# Tuning a minibinder against a PABC domain

The target is a PABC domain-containing protein from asterids: MLGENLYPLVDELEHENAAKVTGMLLEMDQTEVLHLLESPDALKSKVSEAMEVLKNVQQQANSSSTTAQLGALSLKDTLVS

The starting design is a 73-residue minibinder: SKMRIIRSFMEQARILRRRIGDPDDKEFNKAVDDGMKILLNAADKVSELELRLIKYELLDRLQKIADAKIANN

In silico complex, binder last:
């Protein structure tokens, strides 16, 4: 369970976004995740990249309400319509 | 891939459940179950990017629940 070792390190760097960032990193291949666990500089760089992605996504969501629209599309939209 | 998105959500949920320290916490477990249902139902209806955005919102909600549970311990 590589994620169990990864989460505390990400949490130390980005507590408020720890679950989102770790969830992004867990989509990578296990070999790449192992490298992050062994290299603090690589981890810091990858977390910074993930935070840039999250900031861009949040800016887009604020503009278009994409996240709210997708959430509404899942269960409620199929039940109401 | 969409399978990696779904698997990473469940793996992150398991990590948070372990940090809460109560594997039978009903509020957290319901949020995980509801989140999995949302992801699985959406998987064949939305793009990979859209599914990933849903994952992020669900994980944010899970972390808020978990942080509140940990703070009360």

The site is mostly helical. Binder helix 1 runs past target E4, Y7, T22 and L26, while helix 3 covers target A19, K20 and M24. Both reach target E27. All structures and judgments of binding here come from computation, not measurement. Each trial is compared with the parent sequence, the best design up to that point.

## The acidic residues E27 and E4

The first trial is K55R, in helix 3. Binder K55 forms a salt bridge with target E27 and a hydrogen bond to the backbone of target G23. Once K55R is adopted, the binder is predicted to bind far more loosely. Arginine keeps the salt bridge but loses the hydrogen bond, so lysine's compact tip may fit these surroundings better.

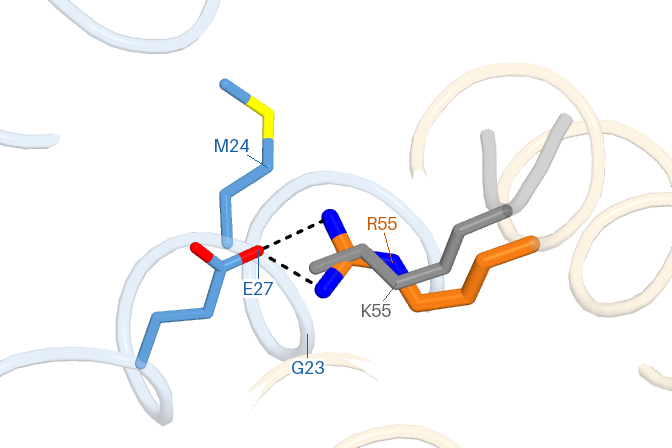
K55R beside target G23, M24 and E27, with the old side chain gray, the new one orange and target residues blue. Only one of the repeated predictions is pictured each time, with dashes for its possible hydrogen bonds; a bond that most other predictions lack is treated as absent in the text.

R18Q changes a helix 1 arginine that rests on target E4 and forms a salt bridge with it. If R18Q is engineered in, the target is expected to find the binder about as good a partner. Glutamine hydrogen-bonds to E4 instead, suggesting that a neutral polar group is enough.

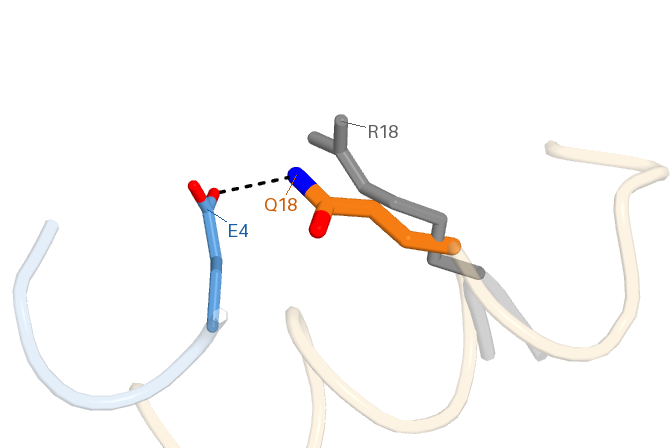
R18Q beside target E4.

Next comes R4A/I15W/E50I/D67T. Binder R4 bonds to target D29 and the E27 backbone, I15 sits against G3, E4 and Y7, E50 touches L70, and D67 grazes H15. The computed result is far weaker binding, with no reliable placement on the target. Losing R4's bonds or crowding in a tryptophan could be responsible, but neither is tested alone.

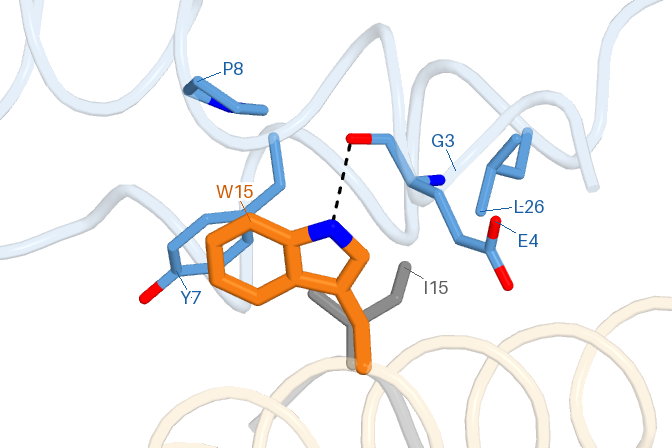
I15W among target G3, E4, Y7, P8 and L26.

## The surface around G23, M24 and L26

S8A removes a hydroxyl from a helix 1 residue lying against target L26 and E27. In this model, S8A appears to leave the binder better at binding, and it joins the parent sequence. Alanine touches the same residues. It probably benefits from being nonpolar beside leucine, and from favoring a helix.

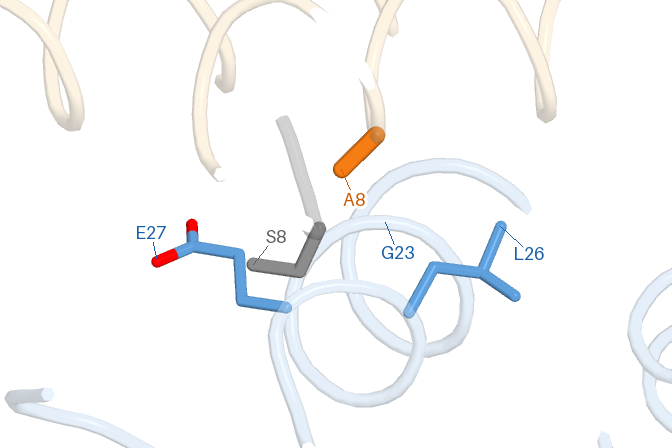
S8A near target G23, L26 and E27.

K55R is now tried alongside A8, again replacing the lysine that links target G23 and E27. Carrying it, the binder is predicted to be greatly impaired relative to the parent sequence. As before, the salt bridge survives and the backbone hydrogen bond does not.

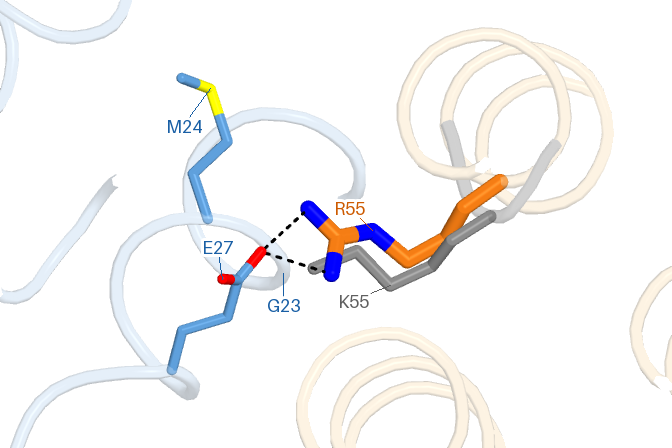
K55R near target G23, M24 and E27.

I5W/R18D/K55R/Y56F alters binder I5, which brushes target E27, the salt-bridging R18 and K55, and Y56, which lies across target K20, M24 and L54. According to the prediction, the set makes the binder far worse at holding the target. No dependable complex emerges. K55R is already costly in this parent, and D18 might repel target E4, but their shares cannot be separated.

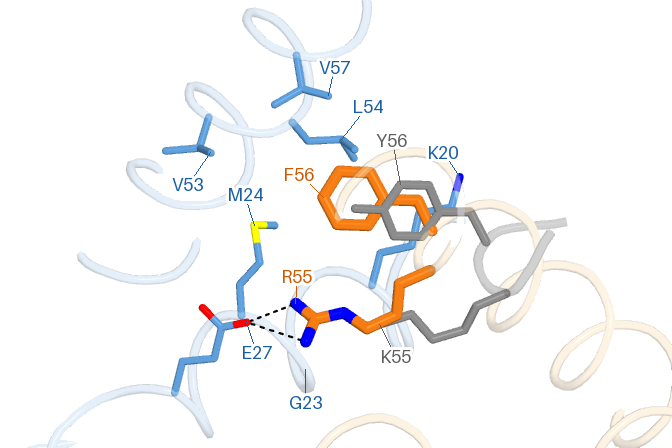
Y56F and K55R with target K20, G23, M24, E27 and L54.

Y56I replaces just the tyrosine covering target K20, M24 and L54. With it adopted, the modelled binder binds about as before. Isoleucine reaches all three, although binder L59 loses touch with K20. This patch seems to need hydrophobic bulk more than an aromatic ring.

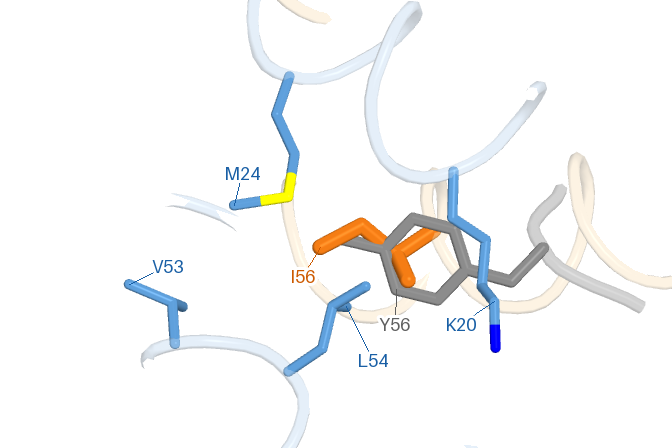
Y56I against target K20, M24, V53 and L54.

A8T enlarges the alanine beside target L26 and E27. With A8T built in, the target is predicted to find the binder a looser partner. Threonine keeps both contacts, but binder R4 loses its salt bridge to target D29. A branched, polar side chain may be awkward where the helices come so close.

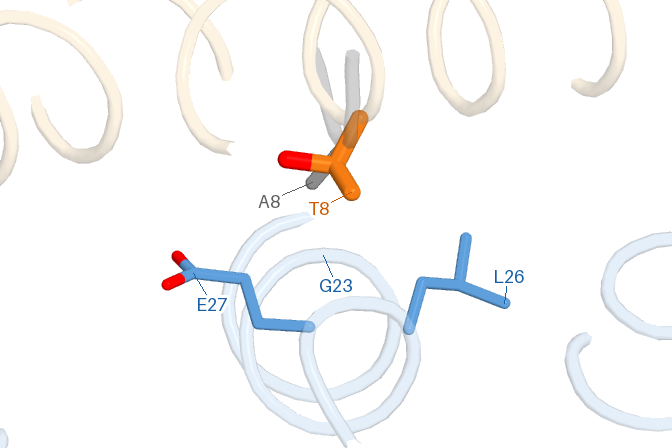
A8T near target G23, L26 and E27.

## Along helix 3 and across to helix 1

L49E/L53I/K55R/E57P is confined to helix 3. Binder L49 touches target T67, L53 touches V57, K55 links G23 and E27, and E57 has no lasting contact. The calculation gives tighter binding, and all four mutations enter the parent sequence.

Binder I53 now reaches target V57, T67 and L70, and Y56 gains V57. E49 and P57 make no consistent contact, and R55 has only its E27 salt bridge. Broader hydrophobic packing may explain the gain, though no single mutation can be credited. K55R, predicted to be damaging alone, is accommodated in this company.

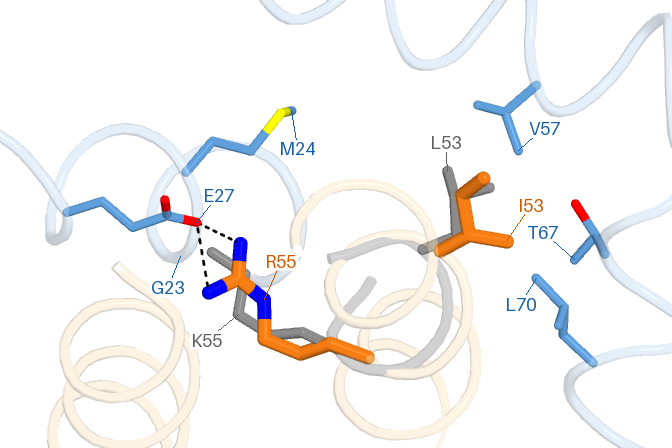
K55R and L53I with target G23, E27, V57, T67 and L70, the old binder laid onto the new pose.

R52H replaces an arginine that lies along target E27 and pairs with its charge. In the model, it leaves the binder much worse at binding. Histidine hardly reaches E27. Shorter and mostly neutral, it probably cannot replace that salt bridge.

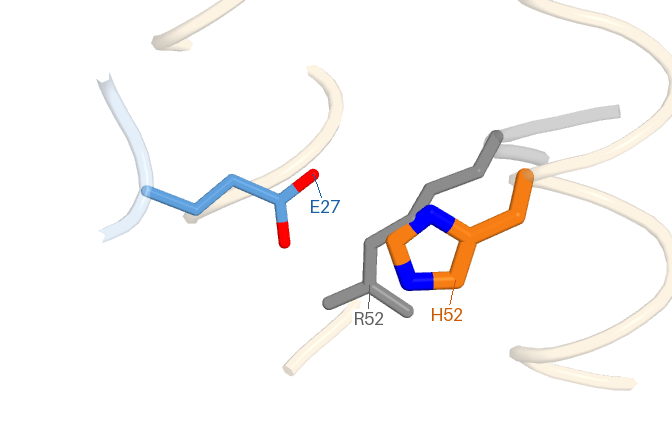
R52H beside target E27.

In A8V/I15L/I54T/R55F, the original residues meet target L26 (A8), G3, E4 and Y7 (I15), L70 (I54) and E27 (R55). Carrying these mutations, the binder is computed to be severely impaired. V8 adds target G23, but L15 loses Y7, T54 loses L70, and F55 cannot form a salt bridge. Any of these changes could contribute.

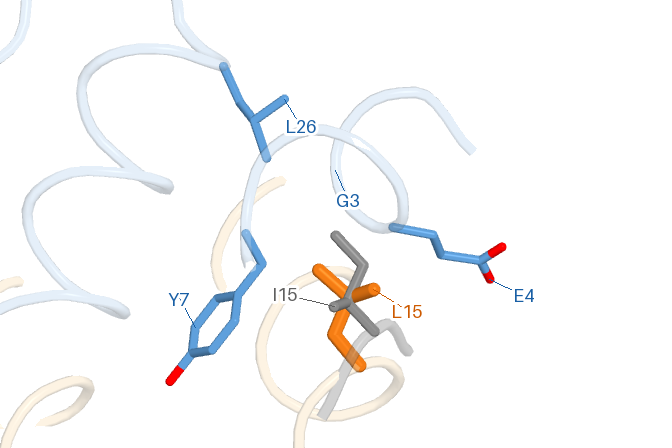
I15L among target G3, E4, Y7 and L26.

Y56R changes the tyrosine that now spans target K20, M24, L54 and V57. The prediction makes this binder far worse at holding the target, and yields no trustworthy pose. Since isoleucine was tolerated earlier, the likely trouble is a positive charge on a hydrophobic patch beside target K20.

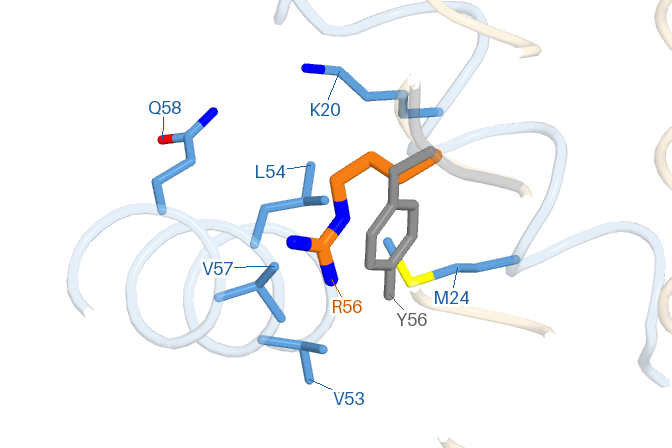
Y56R near target K20, M24, L54 and V57, the variant laid onto the earlier design's pose.

## Helix 2 and the E4 and Y7 flank

K37D reverses a charge in binder helix 2, at a position without steady target contact. Once it is adopted, the binder is expected to bind much as before. Aspartate also stays clear of the target, which probably explains the indifference.

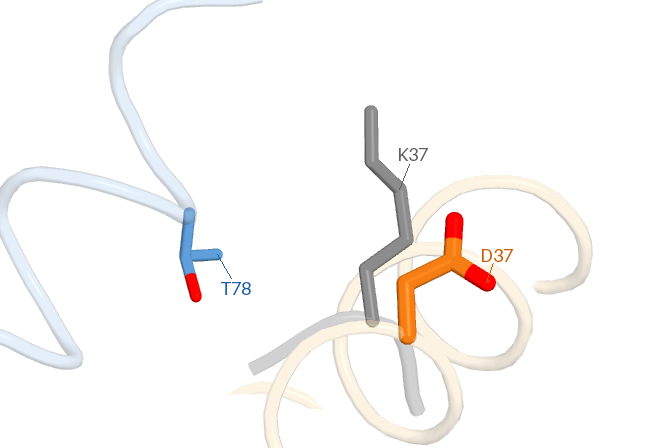
K37D with target T78.

R18K swaps the arginine paired with target E4 for another positive residue. The target is predicted to find this an essentially unchanged partner. Lysine keeps the salt bridge, and binder I38 picks up target T78. Like R18Q, this suggests some latitude at position 18. Neither it nor K37D is carried forward.

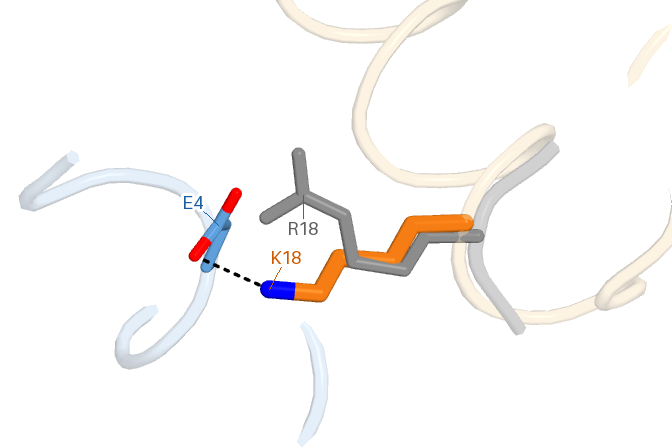
R18K beside target E4.

R4I/R14Y/I15M/Q63S involves binder R4, bonded to target E27 and D29; R14, skimming M1; I15, against G3, E4 and Y7; and Q63, hydrogen-bonded to the backbone of H15, A18 and A19. Computed binding is far weaker, and the binder finds no convincing position. Removing polar anchors on both helices is a plausible cause, though untested separately.

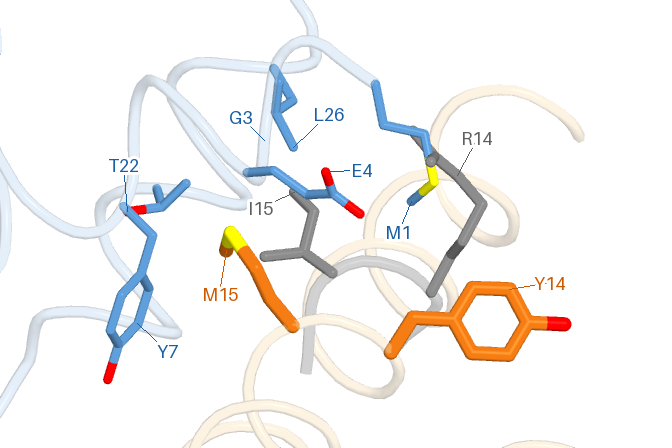
I15M and R14Y with target M1, G3, E4, Y7 and L26.

R7I/R19I/A42T/R55M changes binder R7 and A42, neither in steady contact, plus R19 on target Y7 and R55 at target E27. In this model, the binder appears much worse at binding. I7 stays clear, I19 retains Y7, and T42 just reaches target S74. M55 loses the salt bridge while binder E48 comes close to E27, so poorer charge matching may contribute.

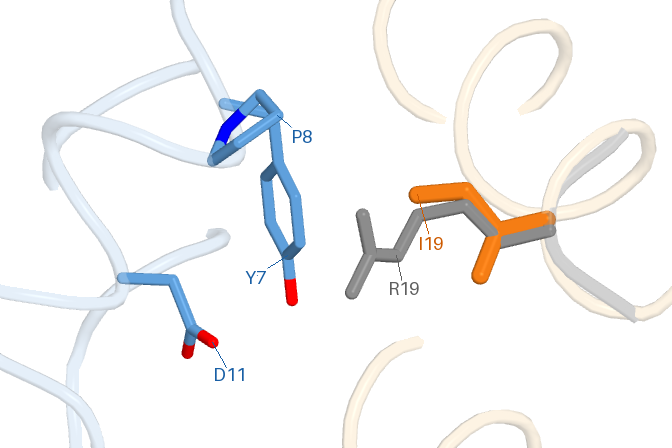
R19I near target Y7, P8 and D11.

## From A19 and T22 to E27

Q12V replaces a helix 1 glutamine that packs against target Y7, A19 and T22. Carrying it, the binder is predicted to be improved, and V12 joins the parent sequence. Valine gives up Y7 but keeps A19 and T22, while binder A8 gains target G23 and R19 gains a salt bridge with D11. A compact nonpolar side chain may let the helix settle more snugly.

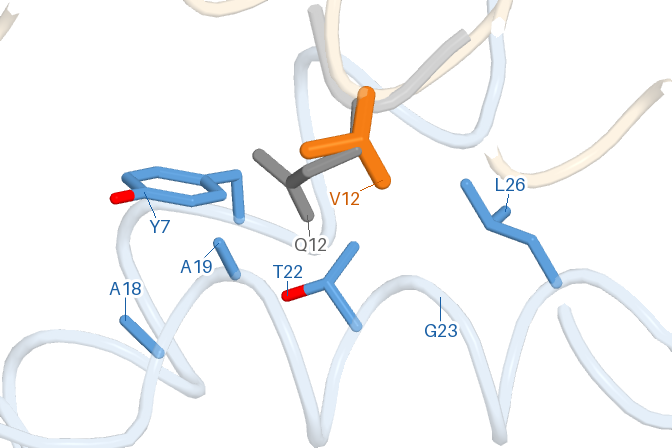
Q12V among target Y7, A19, T22, G23 and L26.

R52N removes the other helix 3 arginine paired with target E27, leaving R55. According to the prediction, the binder holds the target less well. Asparagine scarcely touches E27. Binder R55 gains a hydrogen bond to the target G23 backbone and contact with M24, perhaps softening the loss compared with R52H, though the parents differ.

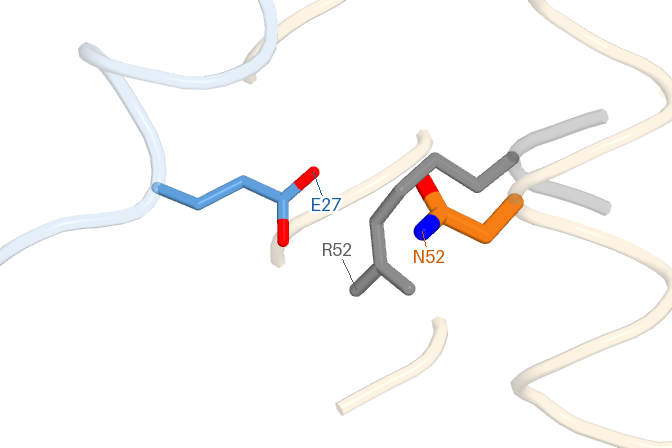
R52N beside target E27.

## The whole interface

The best design carries S8A/Q12V/L49E/L53I/K55R/E57P, has a confidently modelled interface, and is predicted to bind far better than the start: SKMRIIRAFMEVARILRRRIGDPDDKEFNKAVDDGMKILLNAADKVSEEELRIIRYPLLDRLQKIADAKIANN

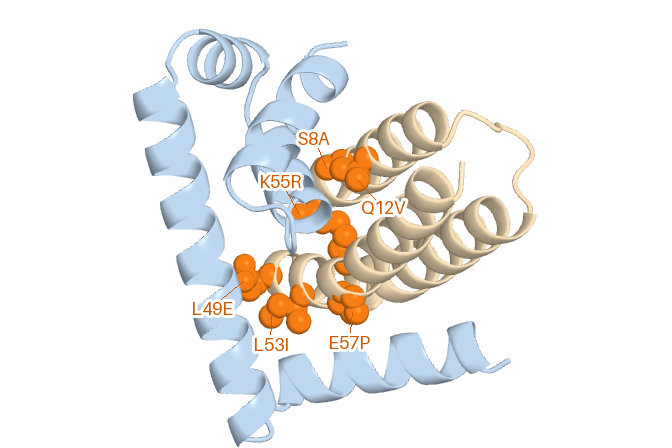
The final complex, with the target pale blue, the binder pale orange and side chains that differ from the start as orange spheres.

The predictions favor positive charge around target E27. The clearest case is binder R52, where both histidine and asparagine cost predicted binding. Position 55 also supplies a salt bridge, with lysine preferred in the early designs and arginine succeeding only alongside L49E/L53I/E57P.

They also favor compact nonpolar residues on helix 1: alanine at 8 against target G23 and L26, and valine at 12 against A19 and T22. On helix 3, position 56 needs a hydrophobic side chain over target M24 and L54, with I53 extending the packing toward V57. Binder R4, I15 and Q63 look worth keeping, though they were changed only in groups.

Position 18 accepts arginine, lysine or glutamine, and position 37 tolerates a charge reversal. The models argue against threonine at 8, arginine at 56, and giving up the salt bridges to target E27.